The target was a type II toxin-antitoxin system RelE/ParE family toxin from Pasteurellaceae.

Target sequence: MSGQQIERKPIHWIGSSLEDVKAFPDNIKRELGFDLDLVQQGLSPRDFKAMQNLGSGVMEIRVRDISGAYRLVYIAKLKKAIYCLHAFQKKTQKTSSQDLAVIKARYAALKELDDE

Starting nanobody (VHH), numbered sequentially along the chain: QVQLVESGGGLVQAGGSLRLSCAASGFISGDAYAAWFRRAPGKEREFVAAIFLSNGRTFYTDSVKGRFTISRDHAKNTVSLQMNSLRPEDTAVYYCATRVAFFGPQYWGQGTRVTVSA

In silico complex, binder last:
């Protein structure tokens, strides 16, 4: 029995979400990676918020440092994978209408594909 | 690549203390984190504590805050978990793990058993 790798729920990156994360500062990427690892194991990330008004099971990982506040929006409740819907730097106190529209559109598309 | 070996487990009375160690036998990037997870009999694995090797930041699950301390040995390649005020519900196999960012492989040890008697 090898203890080097344990099966984790895979991540499906929707649209440009992976490329957007890759453009974040290195410290932010490290923090998001740790939080995503927790989610892949069925655990909660360190700092998160449920975004129920955007869709059932939609969650937001929250990370910040001196460069700003960053968000990764995802769904973990589906059995096949964790779906990362959108990643962005929060420029103001409110999430922009453009970012909200991206999240809603990607959630709706994902839900149509997940009809048992 | 990287092998992790946990040690320090054993039988201890409630209220007692144990110190777990995790020794690595390969290169671990300064961009990595190290963490402890545990699995109680019949339960799913849960997160316990983590430390980022780049800056020393720590994080703990709520049930162990104030009782457990994760630390890195400055001599390198060793991460420890000091467990104080142990309770029977802390009984579990404890696993050490490390990972570099979310794109790198995650390495796990084989576990060390901790039993806390009433």
């Amino acid at each position: 029995m090898s203890g080097q790798q344990i099966e984790r729920k895979p991540i499906h990156w929707i649209g440009s979400s992976l490329e957007d994360v890759k453009a974040f500062p290195d410290n932010i990427k490290r923090e998001l990676g740790f939080d995503l690892d927790l989610v892949q194991q069925g655990l909660s990330p360190r700092d998160f918020k449920a975004m129920q008004n955007l869709g059932s099971g939609v969650m937001e990982i929250r990370v910040r440092d001196i460069s700003g506040a960053y968000r990764l929006v995802y769904i973990a409740k589906l059995k096949k994978a964790i779906y990362c819907l959108h990643a962005f730097q929060k420029k103001t106190q409110k999430t922009s209408s453009q970012d909200l529209a991206v999240i809603k559109a990607r959630y709706a598309a994902l839900k149509e594909l997940d009809d048992e | 690549q990287v092998q992790l070996v946990e040690s320090g487990g054993g039988l201890v009375q409630a209220g007692g203390s144990l110190r777990l160690s995790c020794a690595a036998s390969g290169f671990i990037s300064g961009d990595a984190y190290a963490a402890w997870f545990r699995r109680a009999p019949g339960k799913e694995r849960e997160f316990v504590a983590a430390i980022f090797l780049s800056n020393g930041r720590t994080f703990y699950t709520d049930s162990v805050k104030g009782r457990f301390t994760i630390s890195r040995d400055h001599a390198k390649n060793t991460v420890s978990l000091q467990m104080n005020s142990l309770r029977p519900e802390d009984t579990a196999v404890y696993y050490c793990a490390t990972r570099v960012a979310f794109f790198g492989p995650q390495y796990w040890g084989q576990g060390t058993r901790v039993t806390v008697s009433a």

All structures and effects on binding described here were predicted by computation, and none was measured experimentally.

Trial 1 introduced p.Ser54Ala into CDR2 of the starting nanobody, where the serine only grazed target Arg30. Predicted affinity was higher, and this variant became the parent, the design on which further substitutions were made and against which they were compared. Ala54 rested against Arg30, and the contacts gained elsewhere included a hydrogen bond from binder Asn55 to target Asn27. A methyl group probably suited the aliphatic part of the arginine better than a hydroxyl did.

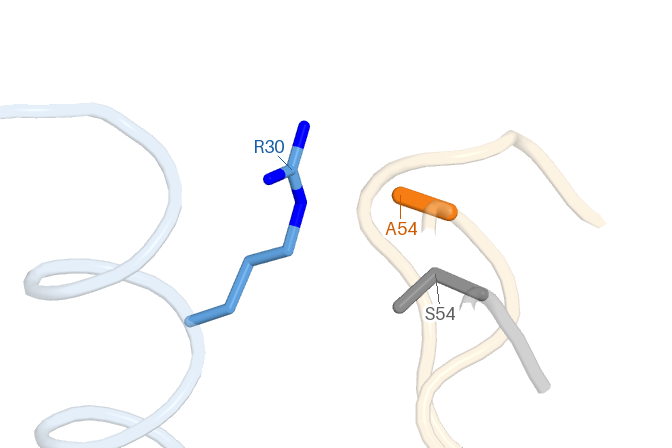
Close-up of p.Ser54Ala beside target Arg30, with the old side chain in gray, the new one in orange and the target residue in blue. These views use one predicted model apiece and draw its polar contacts as dashes; some don't hold up in repeat predictions, and the text doesn't count them.

Trial 2 tested p.Gln106Asp in CDR3, at a glutamine that lay against target Arg8 and Asp37. The modelled interaction became weaker, and the parent was kept. Asp106 formed a salt bridge with Arg8 but no longer touched Asp37. The new ion pair may not have repaid the cost of desolvating a carboxylate in the neighbourhood of an acidic target residue.

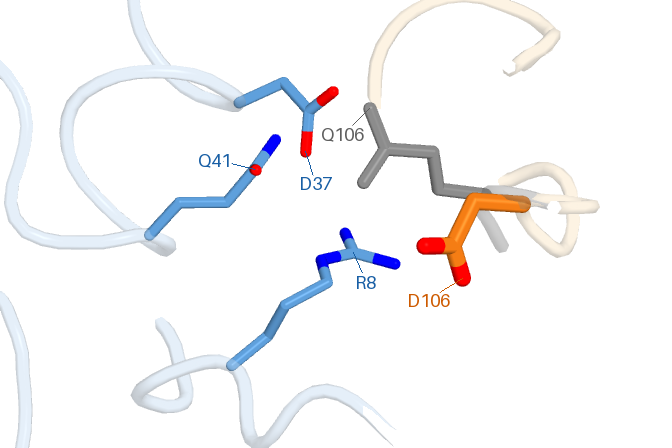
The p.Gln106Asp site with target Arg8, Asp37 and Gln41.

In trial 3, p.Phe59Tyr added a hydroxyl to a CDR2 ring that contacted target Arg46. Predicted affinity was lower, so Phe59 stayed. The tyrosine preserved the Arg46 contact and hydrogen-bonded to target Glu31, while binder Phe52 lost its own contact with Arg46. Accommodating the hydroxyl possibly disturbed the surrounding packing by more than the hydrogen bond was worth.

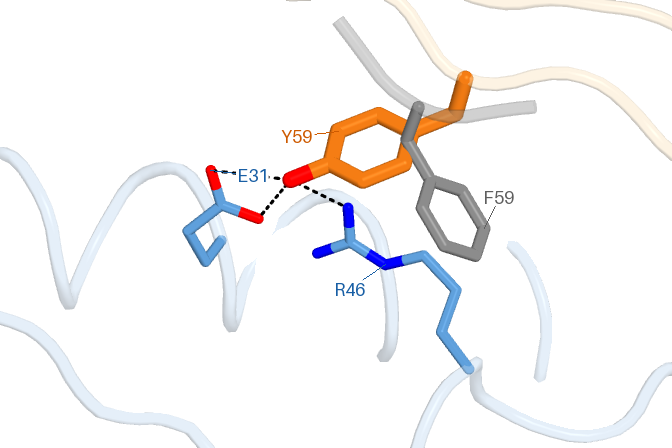
The p.Phe59Tyr substitution, shown with target Glu31 and Arg46.

Trial 4 made p.Phe52Lys in CDR2, where the phenylalanine was nestled among target Arg30, Glu31, Phe34 and Arg46. The modelled interaction was much weaker, and the variant was set aside. No reliable binding pose was obtained, so the lysine's contacts could not be assigned. Plausibly, a flexible cation was a poor replacement for a flat ring at a site bordered by a phenylalanine and arginines.

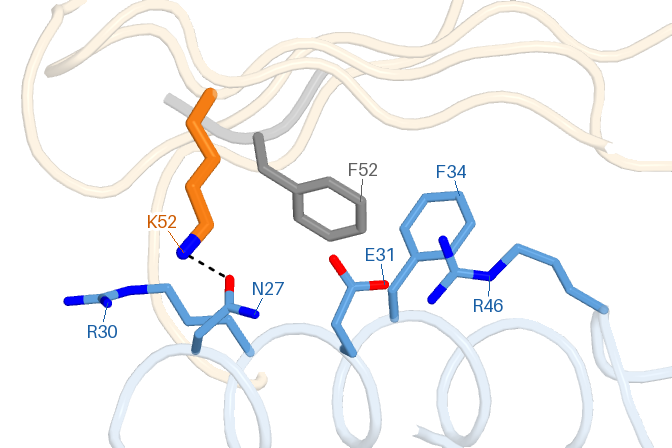
View of p.Phe52Lys with target Asn27, Arg30, Glu31, Phe34 and Arg46.

The substitution in trial 5, p.Tyr33Ser, replaced a CDR1 tyrosine that lay against target Phe34 and Asp37 and hydrogen-bonded to the latter. Predicted affinity fell sharply, and Tyr33 was retained. The complex could not be modelled with confidence. Although serine also carries a hydroxyl, it was presumably too short to reach Asp37 or to cover Phe34.

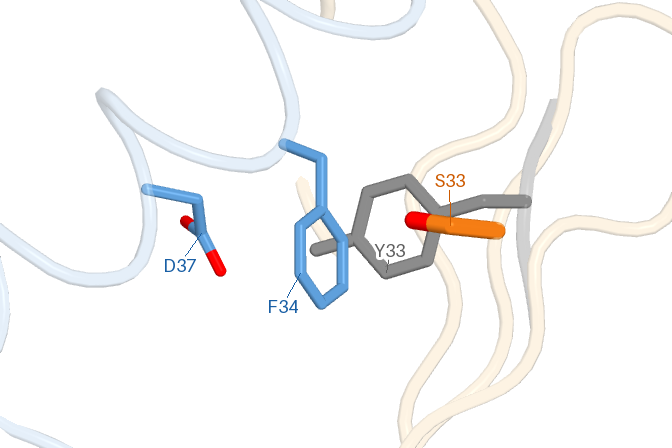
Target Phe34 and Asp37 at the site of p.Tyr33Ser.

Trial 6 examined p.Ala50Ser, at a CDR2 alanine in contact with target Phe34. The modelled interaction weakened, and the substitution was not carried forward. Ser50 still touched Phe34, but other contacts lapsed, including those of binder Phe52 with target Arg46 and binder Ala54 with target Arg30. A hydroxyl was probably unfavorable against an aromatic surface that offered little to replace its hydrogen bonds to water.

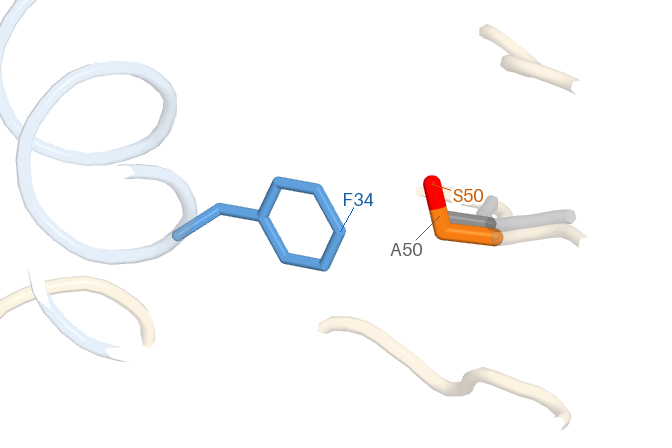
Close-up of p.Ala50Ser and target Phe34.

Trial 7 returned to binder position 52 with p.Phe52Thr, again replacing the ring that met target Arg30, Glu31, Phe34 and Arg46. Predicted affinity was far lower than that of the parent, which was kept. The placement of the nanobody on the target was uncertain. Because a small neutral residue fared much as lysine had, loss of the large aromatic surface was a likelier common cause than charge alone.

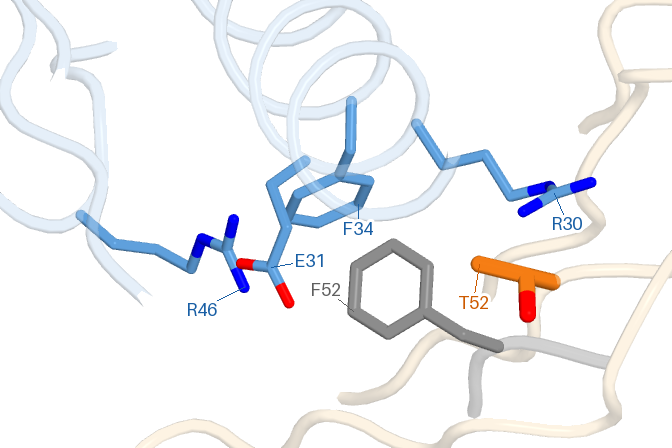
The p.Phe52Thr site with target Arg30, Glu31, Phe34 and Arg46.

In trial 8, p.Arg57Gln altered a CDR2 arginine that formed a salt bridge with target Glu31 while lying near the like charge of target Arg46. The result was a weaker modelled interaction, and Arg57 remained. Gln57 reached Glu31 through a hydrogen bond in place of the ion pair. Attraction to Glu31 therefore appeared to matter more than any repulsion from Arg46.

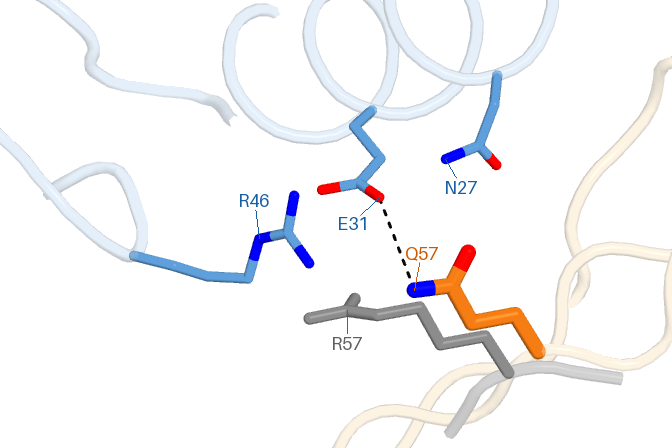
View of p.Arg57Gln with target Asn27, Glu31 and Arg46.

Trial 9 placed p.Arg99Ile in CDR3, where the arginine lay against target Asp37, formed a salt bridge with it and hydrogen-bonded to the backbone of target Gly33. Predicted affinity dropped, leaving the parent unchanged. Ile99 made only marginal contact with Asp37, and both polar interactions were gone. A shorter, uncharged side chain was probably ill suited to this acidic spot.

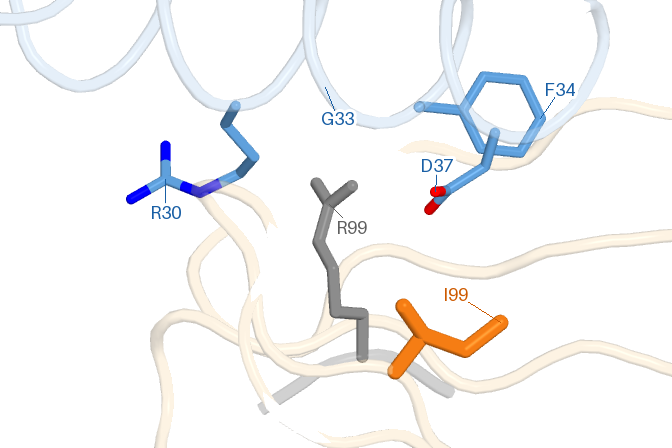
The p.Arg99Ile substitution, shown with target Arg30, Gly33, Phe34 and Asp37.

Trial 10 introduced p.Ala101Pro at a CDR3 alanine that had no persistent contact with the target. The modelled interaction became stronger, and the new parent was p.Ser54Ala + p.Ala101Pro. The pose shifted, with Pro101 settling against target Arg30 and Gly33. Binder Phe102 gained contacts with target Trp13, Val21 and Leu32 while leaving Asp26 and Arg30, and binder Phe103 lost contact with Trp13. Glycine leaves an open patch on a helix, which the proline ring may have filled while also stiffening the binder loop.

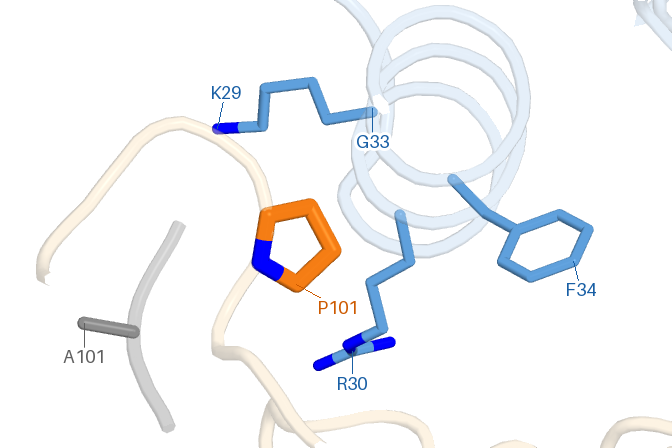
Close-up of p.Ala101Pro with target Lys29, Arg30, Gly33 and Phe34, the old binder superimposed on the new pose.

In trial 11, p.Pro101Arg exchanged the proline that now lay on target Arg30 and Gly33 for a long, basic residue. Predicted affinity was lower, and Pro101 was kept. Arg101 found no stable partner, and binder Phe102 lost contact with target Trp13 and Leu36. Neither alanine nor arginine had engaged the target steadily from this position, suggesting that proline's compact shape and constrained backbone counted for more than side-chain length.

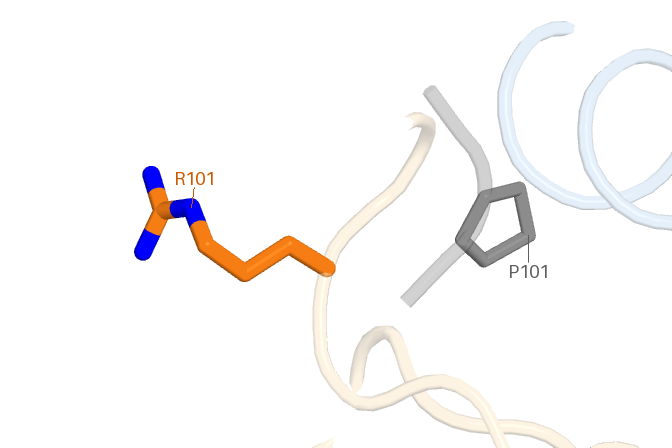
The p.Pro101Arg site, with the old binder superimposed on the new pose and no target residue near enough to be drawn.

Trial 12 tested p.Arg57Thr, at the arginine that both touched and ion-paired with target Glu31, close to target Arg46. The modelled interaction weakened greatly, and the variant was discarded. Thr57 made no lasting contact with the target. Binder Phe59 came into contact with Glu31, but the salt bridge between binder Asp31 and target Arg30 disappeared. Threonine apparently lacked both the charge of arginine and the reach that had let glutamine keep a hydrogen bond.

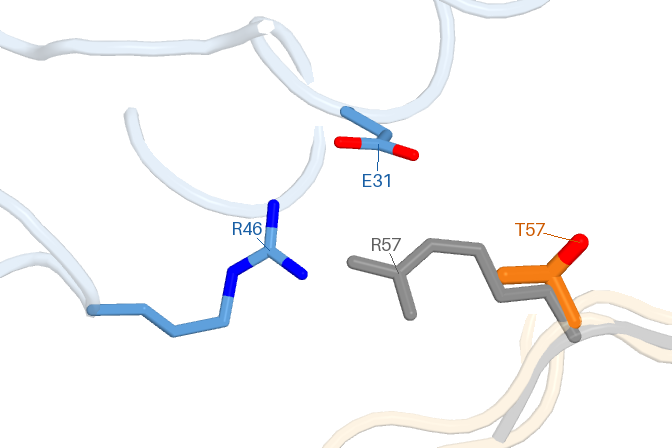
Target Glu31 and Arg46 at the site of p.Arg57Thr.

With p.Arg57Glu, trial 13 reversed the charge of the same residue, the partner of target Glu31 and neighbour of target Arg46. Predicted affinity was much lower, so the arginine again stayed. Glu57 lay close to Glu31 and formed no salt bridge with Arg46, probably turning an attraction into a repulsion. Together, the variants at this position pointed to a need for a long, positively charged side chain.

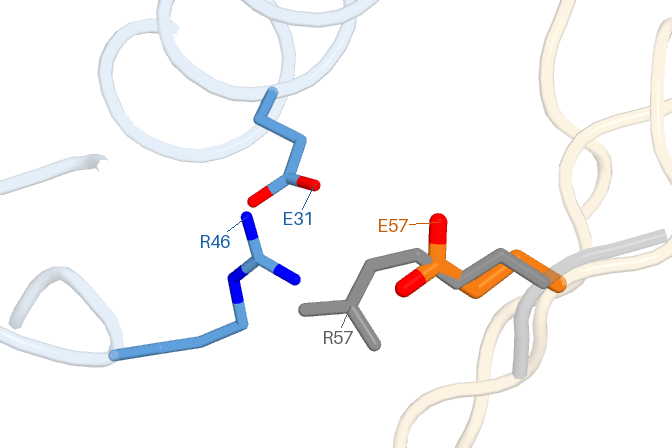
View of p.Arg57Glu with target Glu31 and Arg46.

Trial 14 made p.Tyr33Met, at the tyrosine that contacted target Phe34 and was hydrogen-bonded to target Asp37. A far weaker modelled interaction resulted, and the parent stood. No dependable pose emerged from which to read new contacts. Since neither a small hydroxyl-bearing residue nor a flexible hydrophobic one had replaced tyrosine, the site may have required its ring and hydroxyl together, although their separate contributions were not established.

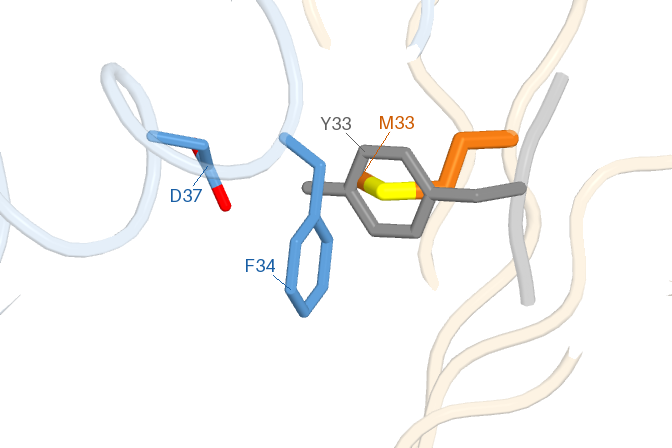
Close-up of p.Tyr33Met with target Phe34 and Asp37.

In trial 15, p.Gln106His changed a glutamine that, in the current parent, rested against target Arg8. Predicted affinity was essentially unchanged, and the substitution was not adopted. His106 maintained that contact and added a hydrogen bond to Arg8, with no evident net benefit. The position seemed to tolerate a largely neutral polar residue of similar reach better than it had the shorter, charged aspartate.

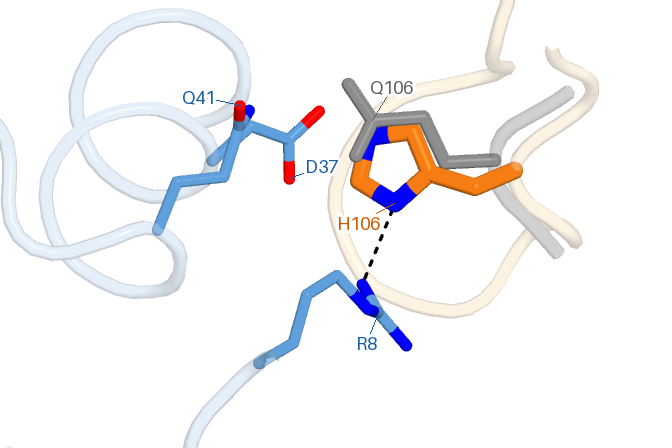
The p.Gln106His substitution, shown with target Arg8, Asp37 and Gln41.

Trial 16 examined p.Asp31Thr in CDR1, where the aspartate formed a salt bridge with target Arg30. The modelled interaction became much weaker, and Asp31 was retained. Thr31 scarcely reached Arg30, and binder Ala54 also lost contact with that residue. Packing was lost between binder Arg57 and target Glu31 and between binder Phe37 and target Leu43, although binder Phe47 gained contact with target Leu38. Besides supplying attraction, the salt bridge may have held Arg30 in place for neighbouring binder residues.

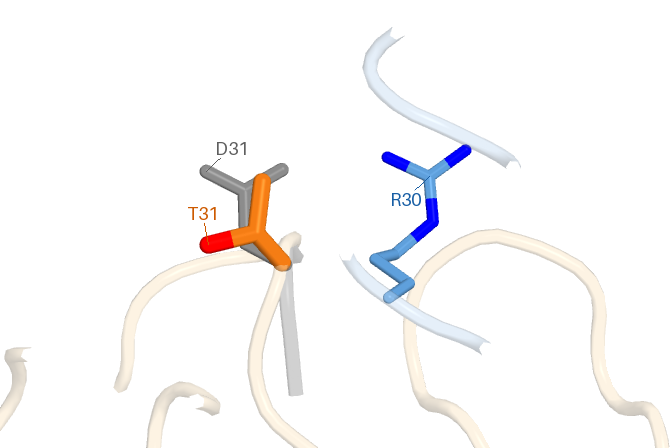
Target Arg30 at the site of p.Asp31Thr.

Trial 17 introduced p.Arg99Lys, at an arginine that lay against target Asp37 in a salt bridge and sat near the positive charge of target Arg8. Predicted affinity rose, and the parent became p.Ser54Ala + p.Arg99Lys + p.Ala101Pro. Lys99 kept the salt bridge and now also touched Arg8, despite their like charges, while binder Phe37 lost contact with target Gln41. Unlike isoleucine, lysine preserved the charge that complemented Asp37, and its smaller end group may have fitted beside Arg8 more easily than a guanidinium.

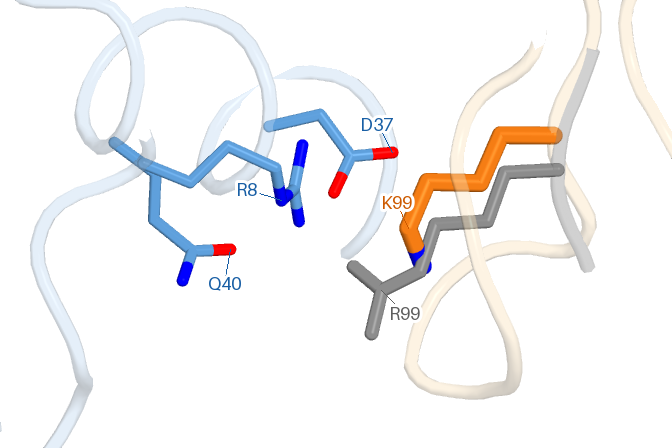
View of p.Arg99Lys with target Arg8, Asp37 and Gln40.

In trial 18, p.Ala50Val enlarged the CDR2 alanine that touched target Phe34. The modelled interaction grew stronger, and the substitution was incorporated. Val50 contacted the same residue, so no new partner accounted for the gain. Its additional methyl groups probably filled the space beside the ring more completely, a preference for nonpolar contact that also agreed with the serine result.

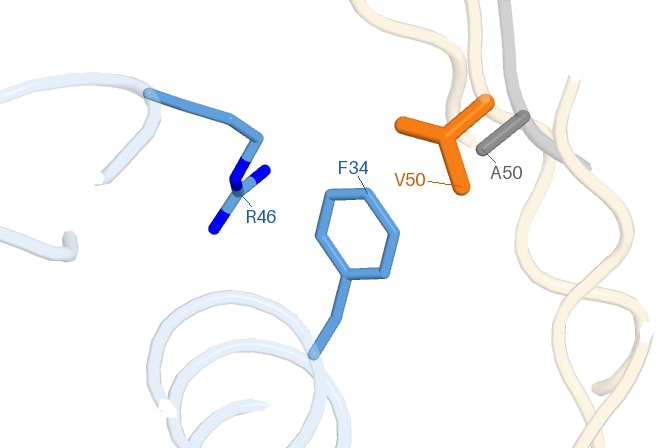
Close-up of p.Ala50Val with target Phe34 and Arg46.

The best design overall was p.Ala50Val + p.Ser54Ala + p.Arg99Lys + p.Ala101Pro. Its predicted affinity was far higher than that of the starting nanobody, and its interface was modelled with confidence.

Final sequence: QVQLVESGGGLVQAGGSLRLSCAASGFISGDAYAAWFRRAPGKEREFVAVIFLANGRTFYTDSVKGRFTISRDHAKNTVSLQMNSLRPEDTAVYYCATKVPFFGPQYWGQGTRVTVSA

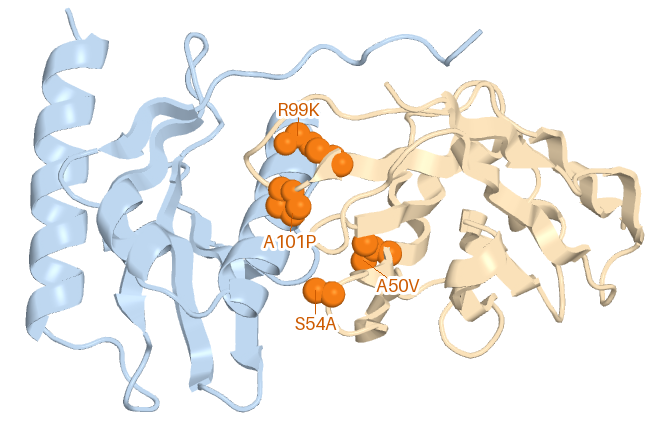
The whole final complex, with the target in pale blue, the binder in pale orange and the side chains that differ from the start as orange spheres.

Taken together, the predictions favored close nonpolar packing along the target helix bearing Arg30, Gly33 and Phe34. On the binder, this meant aromatic residues at Tyr33 and Phe52, the modestly larger Val50 against Phe34, the small Ala54 against Arg30, and the rigid Pro101 over Gly33. Binder Phe102 extended the contact to target Trp13, Lys29 and Leu36, while framework Phe37 and Phe47 covered target Leu38 and framework Arg45 and Trp108 met target Ile6, although none of these binder positions was varied.

Around this core, the models favored complementary charges: acidic binder Asp31 for target Arg30, long and basic binder Arg57 for target Glu31, and a basic residue at binder position 99, preferably lysine, beside target Asp37. That lysine still touched Asp37 in the final model, though without a salt bridge. Binder position 106 accepted glutamine or histidine. The changes most clearly to avoid, according to the predictions, were removal of the rings at binder positions 33 and 52 and loss of the matching charges at 31 and 57. Smaller penalties followed a hydroxyl at 50 or 59, isoleucine at 99, arginine at 101 and aspartate at 106, even where the substitution brought a new hydrogen bond or salt bridge.